Biochemist: The target is a gamma-glutamylcyclotransferase AIG2-like domain-containing protein from Bacillales. Its sequence, possibly a single domain, is: MKVNNVNDKLPVFVYGTLLAGFGNHRIYVKPYKHESTPATIQGEIYHLPAGYPGLLKGEQEVVGEIVMFAPDVYEQALAGLDELETYYGESDPRNEYERIIVPATMEGTGQVVSVYVYRYLDQDLVKQTGVHISHGNWRRYMQELTNS

The starting nanobody, numbered sequentially along its chain, is: QVQLVESGGGLVQAGGSLRLSCAASGRTKYVNNFGWFRQAPGKEREIVGAIDDIMDEIYYADSVRGRVTISRDYAQNTVYLQMNSLKPEDTAVYYCAARYGAIILGKITAEEYYYWGQGTQVTVSS

The two are predicted to dock like this:
Amino acid sequence: MKVNNVNDKLPVFVYGTLLAGFGNHRIYVKPYKHESTPATIQGEIYHLPAGYPGLLKGEQEVVGEIVMFAPDVYEQALAGLDELETYYGESDPRNEYERIIVPATMEGTGQVVSVYVYRYLDQDLVKQTGVHISHGNWRRYMQELTNS
Amino acid sequence: QVQLVESGGGLVQAGGSLRLSCAASGRTKYVNNFGWFRQAPGKEREIVGAIDDIMDEIYYADSVRGRVTISRDYAQNTVYLQMNSLKPEDTAVYYCAARYGAIILGKITAEEYYYWGQGTQVTVSS
């Protein structure tokens, strides 16, 4: 694969507390000029005891949003997300999440675009302690918790 | 592993105001819900209000609704309880409590919280 993706300002796929209406969105996304589009990726998503989701590799449809920051704020916004997700760079042993590039499918158009996403590194911890979200939609899962 | 320290309590006349602070330290990255509780002499500890960082929501008990405001300073990792129009029945030891994970906000009890401060006395004179 050509390295254009490594140097490009890719959109970020968000699926948890960075979604609109949740606390980390207000802190790390809302202050920066951006546009959001509903989308899905392939993966497997769990609700973790700490109150946020963990995304693992998988073939399940995971529901979220593509967030594209305006060019002049992109680096600042992405650095904030890296800090939140405890990502220090590729292969850093301090990482809690890895920032990877995956295909995302935009709702409405079906268009597939490359996006950054934060995937949880410790798969065994996630599977042992988390609640698997069978429908792949963490926002819906949280609504089910607060409405029950 | 999480330490909570309340401050700002004291003696105030009825109708007055106080602002309580709760400074959190230690392993606070995953702490995403703070509750304020109070316990009057001879009474059970009761919820005053709570702030949930995951759901981006704030709850207030009916007995204090409209008279208190909870806010948070993420940079200083501090939660505030602003109390206005204080009444003698607000006299109590006020406790800050914390947990990780969201909770169902319809009925919040002390048993839902993992970490507790030592409390700060608020005395409202008539």

Structural biologist: Every structure and verdict here comes from prediction, with no measured affinity behind it.

Biochemist: The first round changes the nanobody's Asp53 to Glu in CDR2 and Ala102 to Val in CDR3. What happens?

Structural biologist: The starting design cannot be placed reliably on the target, so its contacts are unknown. The pair is computed to be favorable and gives us the template, the best design so far. Glu53 grazes target Gly23 and Asn24, and Val102 just reaches target Leu145. Longer side chains may help, though such light contacts explain little.

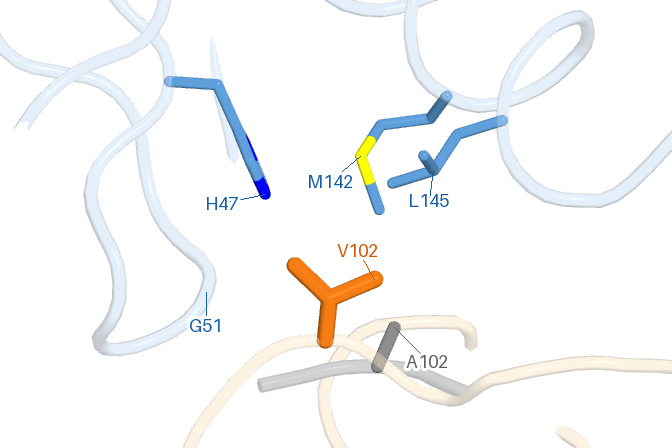
Ala102 to Val, with the old side chain gray, the new one orange, and target His47, Gly51, Met142 and Leu145 blue. Throughout, dashed lines are the polar contacts of just the one model drawn; the text follows the consensus of the predictions, so the two can differ.

Biochemist: What about Asp56 to Trp with Gly101 to Gln?

Structural biologist: Asp56 rests against target Gly23 and Arg26, forming a salt bridge with the arginine, while Gly101 makes a backbone-to-backbone hydrogen bond with target Ala50. The calculation strongly disfavors the variant. No reliable pose emerges. Tryptophan cannot replace the charge, and glutamine may crowd a close backbone approach, so either could be responsible.

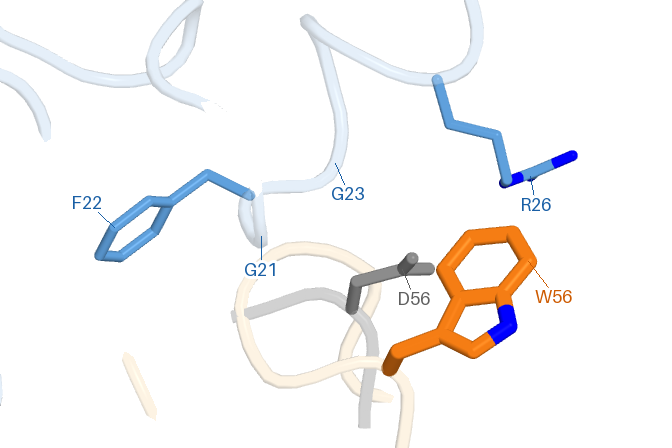
Asp56 to Trp, beside target Phe22, Gly23 and Arg26.

Biochemist: And Gly101 to Tyr with Leu105 to Val?

Structural biologist: Gly101 has that bond to target Ala50, and Leu105 lies against target Thr146. This pair is far inferior by the score, so the template stays. The nanobody's placement becomes uncertain, perhaps because a ring cannot fit where glycine sits, although shortening the leucine could also matter.

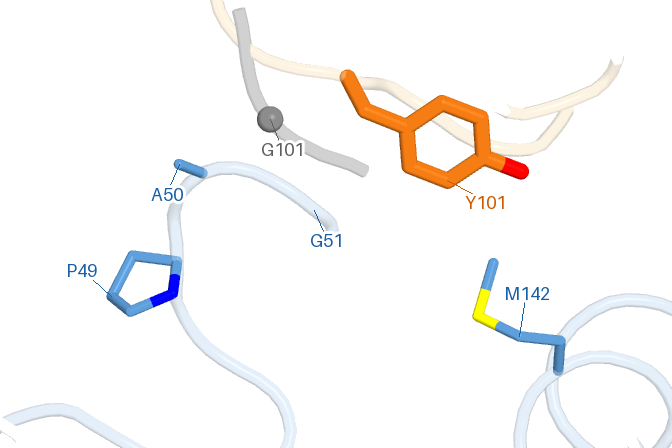
Gly101 to Tyr, with target Pro49, Ala50, Gly51 and Met142.

Biochemist: How do Tyr30 to His, Gly106 to Ser and Lys107 to Arg fare?

Structural biologist: Tyr30, in CDR1, leans on target Tyr52 and hydrogen-bonds to target Glu96. Gly106 and Lys107 make no consistent contact. The set is favored by the calculation and becomes the template. His30 nestles against target Ala50 and Tyr52, Ser106 remains unengaged, and Arg107 hydrogen-bonds to the backbone of target Ser148. A smaller ring may fit better, and arginine offers more reach and hydrogen-bond donors than lysine, but their contributions cannot be separated.

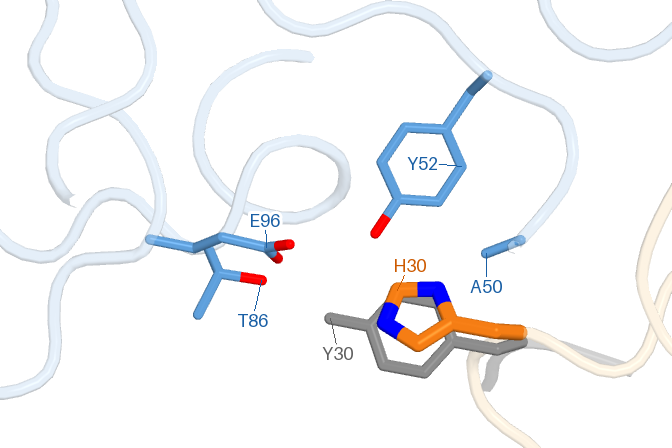
Tyr30 to His, among target Ala50, Tyr52, Thr86 and Glu96.

Biochemist: What comes of Gly101 to Lys with Arg107 to His?

Structural biologist: Gly101 now skims target Pro49, Ala50 and Gly51, and Arg107 has its bond to target Ser148. The result is computed to be very unfavorable, and we keep the template. There is no dependable pose to inspect. Lysine may be too bulky beside that target loop, and histidine may be too short to replace arginine.

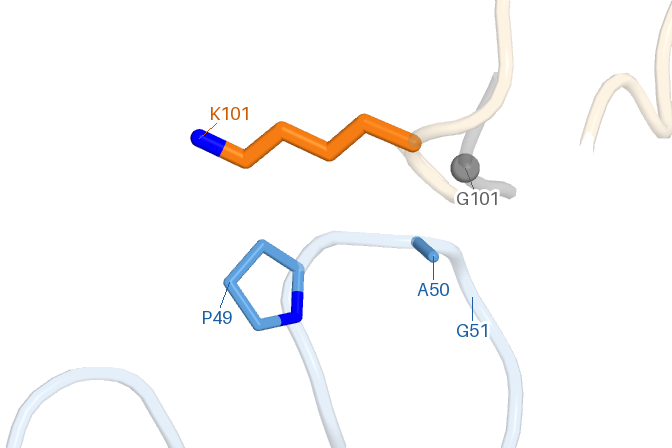
Gly101 to Lys, next to target Pro49, Ala50 and Gly51.

Biochemist: Suppose the changes are His30 to Leu and Tyr100 to Phe?

Structural biologist: His30 sits against target Ala50 and Tyr52, whereas Tyr100 has no lasting target contact. By the score, this variant is far inferior to the template. It cannot be docked convincingly. I suspect leucine substitutes poorly for a flat, polar ring, though the hydroxyl of Tyr100 might matter within the nanobody itself.

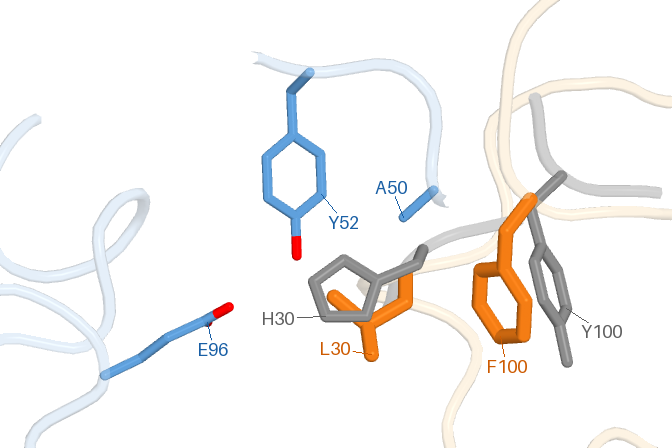
His30 to Leu and Tyr100 to Phe, with target Ala50, Tyr52 and Glu96.

Biochemist: What about His30 to Ile, Asp56 to Gly and Arg107 to Lys?

Structural biologist: His30 touches target Ala50 and Tyr52, and Arg107 bonds to target Ser148. Asp56 lies against target Phe22, Gly23 and Arg26, with its salt bridge in place. The combination is heavily disfavored by the calculation and is dropped. Its pose is unresolved. Lysine at 107 is compatible with a pose in the earlier template, so the missing ring or carboxylate seems the likelier cause.

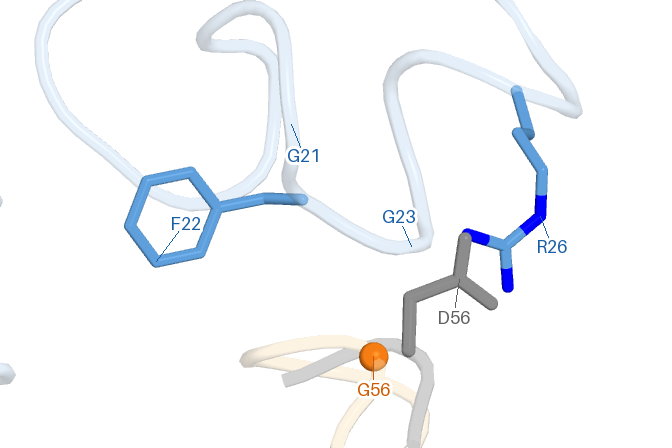
Asp56 to Gly, near target Phe22, Gly23 and Arg26.

Biochemist: And Asp52 to Ser with Ile108 to Val?

Structural biologist: Neither original residue engages the target consistently. The variant is superior by the score, and both changes are carried forward. The new residues make no regular contact either. Elsewhere, Arg107 gains a hydrogen bond to the backbone of target Thr146, while Met55 loses its contacts with target Met142 and Thr146. The loops may settle differently, but direct contacts at the changed positions do not explain the gain.

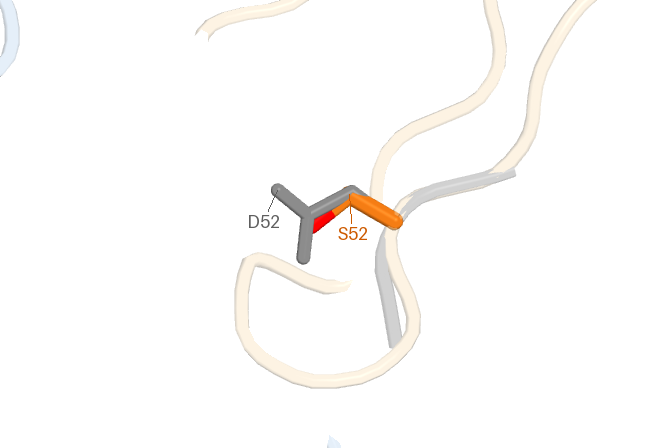
Asp52 to Ser, with no target residue near enough to draw.

Biochemist: How does Val102 to Arg with Arg107 to His compare?

Structural biologist: Val102 now fits against target Gly51 and Met142, and Arg107 hydrogen-bonds to the backbone of target Leu145 and Thr146. These changes are computed to be highly unfavorable, leaving the template as it is. No trustworthy placement is found. A long, charged side chain probably suits valine's nonpolar surroundings poorly, and histidine may not reach the target helix.

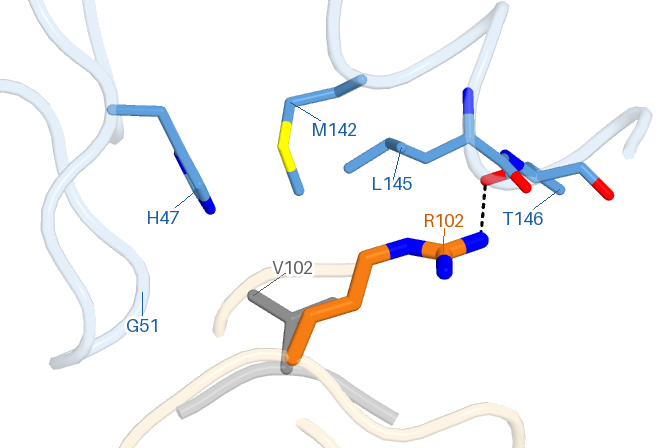
Val102 to Arg, with target Gly51, Met142, Leu145 and Thr146.

Biochemist: What happens with Met55 to Pro and Asp56 to Trp?

Structural biologist: Both original residues touch target Phe22, and Asp56 also meets target Gly23 and pairs with Arg26. The calculation disfavors this round by a wide margin, so neither change is kept. The complex has no clear arrangement. Tryptophan again removes the negative charge, while proline could distort the CDR2 backbone.

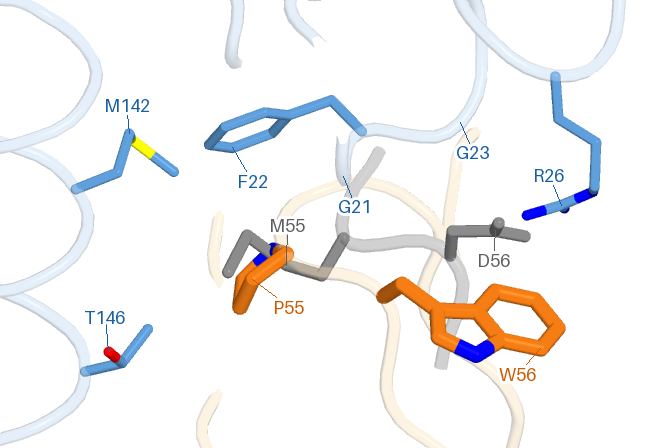
Met55 to Pro and Asp56 to Trp, with target Phe22, Gly23, Arg26 and Met142.

Biochemist: And Asp56 to Arg, Gly101 to Ala and Ile104 to Val together?

Structural biologist: Asp56 holds the salt bridge to target Arg26, Gly101 brushes the target loop from Pro49 to Gly51, and Ile104 rests on target Leu145 and Thr146. The variant is greatly inferior to the template by the score. Its contacts cannot be assigned reliably. Repulsion between arginines is plausible, but adding a methyl group at 101 or shortening the side chain at 104 could contribute.

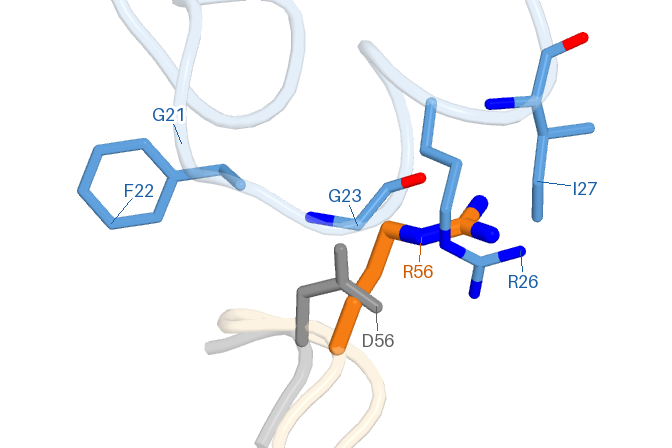
Asp56 to Arg, overlaid on the template's pose, with target Phe22, Gly23, Arg26 and Ile27.

Biochemist: What do Arg99 to Ala and Tyr100 to Glu do?

Structural biologist: Arg99 has no persistent partner on the target, and Tyr100 only grazes target Pro49. The pair is computed to be favorable and joins the template. Neither Ala99 nor Glu100 keeps up a target contact, so the contacts offer no explanation. Reduced bulk or a more negative CDR3 might help indirectly.

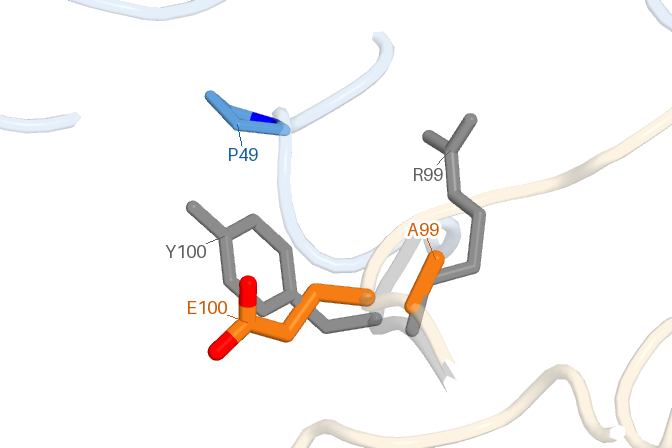
Arg99 to Ala and Tyr100 to Glu, with target Pro49.

Biochemist: How about Thr109 to Ser with Tyr114 to Ala?

Structural biologist: Both are CDR3 residues without a regular target contact. The variant is about level by the score, so the template stands. Ser109 and Ala114 are likewise unengaged, suggesting that these side chains matter little to the modelled interface.

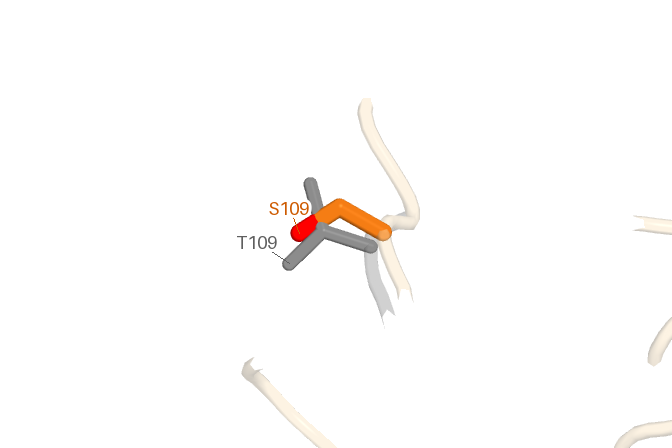
Thr109 to Ser, with no target residue within drawing range.

Biochemist: What follows from Ile54 to Thr, Asp56 to Glu and Ile104 to Leu?

Structural biologist: Ile54 touches target Gly51 and shares a backbone hydrogen bond with target Gly23. Asp56 pairs with target Arg26, and Ile104 lies on target Leu145 and Thr146. The set is strongly disfavored by the calculation and is not adopted. No credible pose remains. Glutamate keeps the charge and leucine the hydrophobicity, so length and branching may matter, or the polar threonine may be at fault.

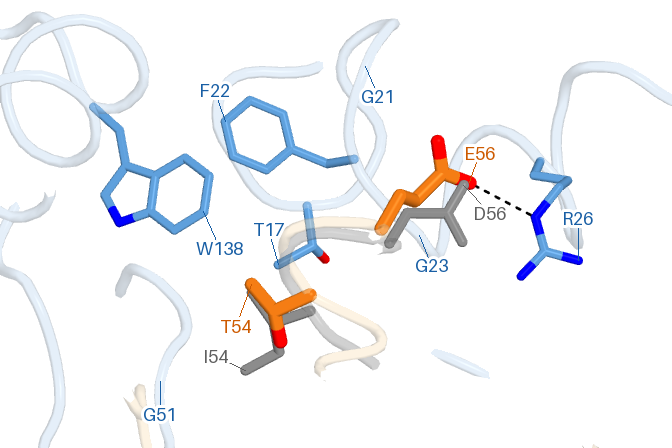
Ile54 to Thr and Asp56 to Glu, with target Phe22, Gly23, Arg26 and Gly51.

Biochemist: And His30 to Val with Arg107 to Thr?

Structural biologist: His30 contacts target Ala50 and Tyr52, while Arg107 bonds to the backbone of target Leu145 and Thr146. This pair is inferior by the score, and the template is retained. Val30 keeps Ala50 but loses Tyr52, and Thr107 has no stable contact. Gly101 gains a backbone bond to target Ala50, but nanobody Asn32 loses its bond to that residue, and Ile104 leaves target Leu145. The shorter side chains probably loosen both CDR1 and CDR3 against the target.

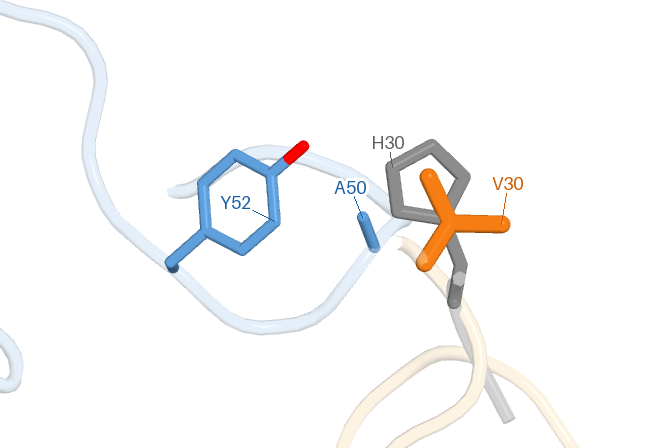
His30 to Val, beside target Ala50 and Tyr52.

Biochemist: Which design is best overall?

Structural biologist: The template from round twelve: QVQLVESGGGLVQAGGSLRLSCAASGRTKHVNNFGWFRQAPGKEREIVGAISEIMDEIYYADSVRGRVTISRDYAQNTVYLQMNSLKPEDTAVYYCAAAEGVIILSRVTAEEYYYWGQGTQVTVSS

It carries His30, Ser52, Glu53, Ala99, Glu100, Val102, Ser106, Arg107 and Val108. It is far superior to the start by the score, although its predicted interface is only moderately confident.

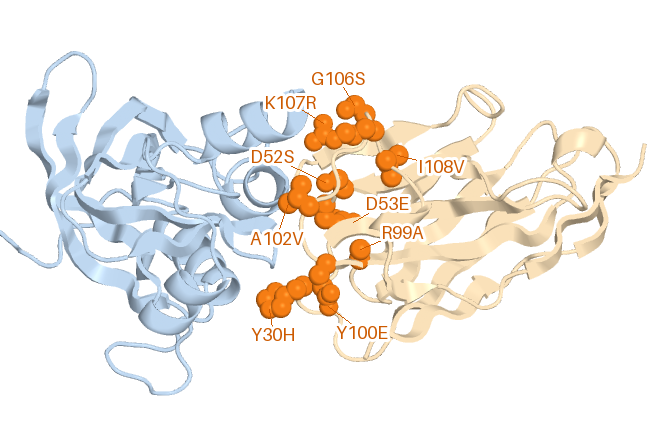
The whole final complex, with the target pale blue, the nanobody pale orange, and side chains that differ from the start as orange spheres.

Biochemist: So what does this target want from a binder?

Structural biologist: Every round combines changes, so preferences at single positions are inferences. In CDR1, the predictions favor a compact, polar ring, His30, against target Ala50 and Tyr52. Beside it, Lys29 forms a salt bridge with target Glu96 and Asn32 bonds to the backbone of target Ala50, though neither is tested by a change.

In CDR2, they favor hydrophobic Ile54 and Met55 against target Gly51 and Phe22 respectively, with the backbone of Ile54 bonded to target Gly23, and a short acid, Asp56, facing target Arg26. In CDR3, they favor branched nonpolar residues, Val102 on target Gly51 and Met142 and Ile104 on target Leu145 and Thr146, with the long donor Arg107 reaching that helix's backbone.

The predictions argue against aliphatic residues at 30, replacing Asp56 even with glutamate, any side chain at Gly101, a large charged residue at 102, and shorter substitutes for Arg107.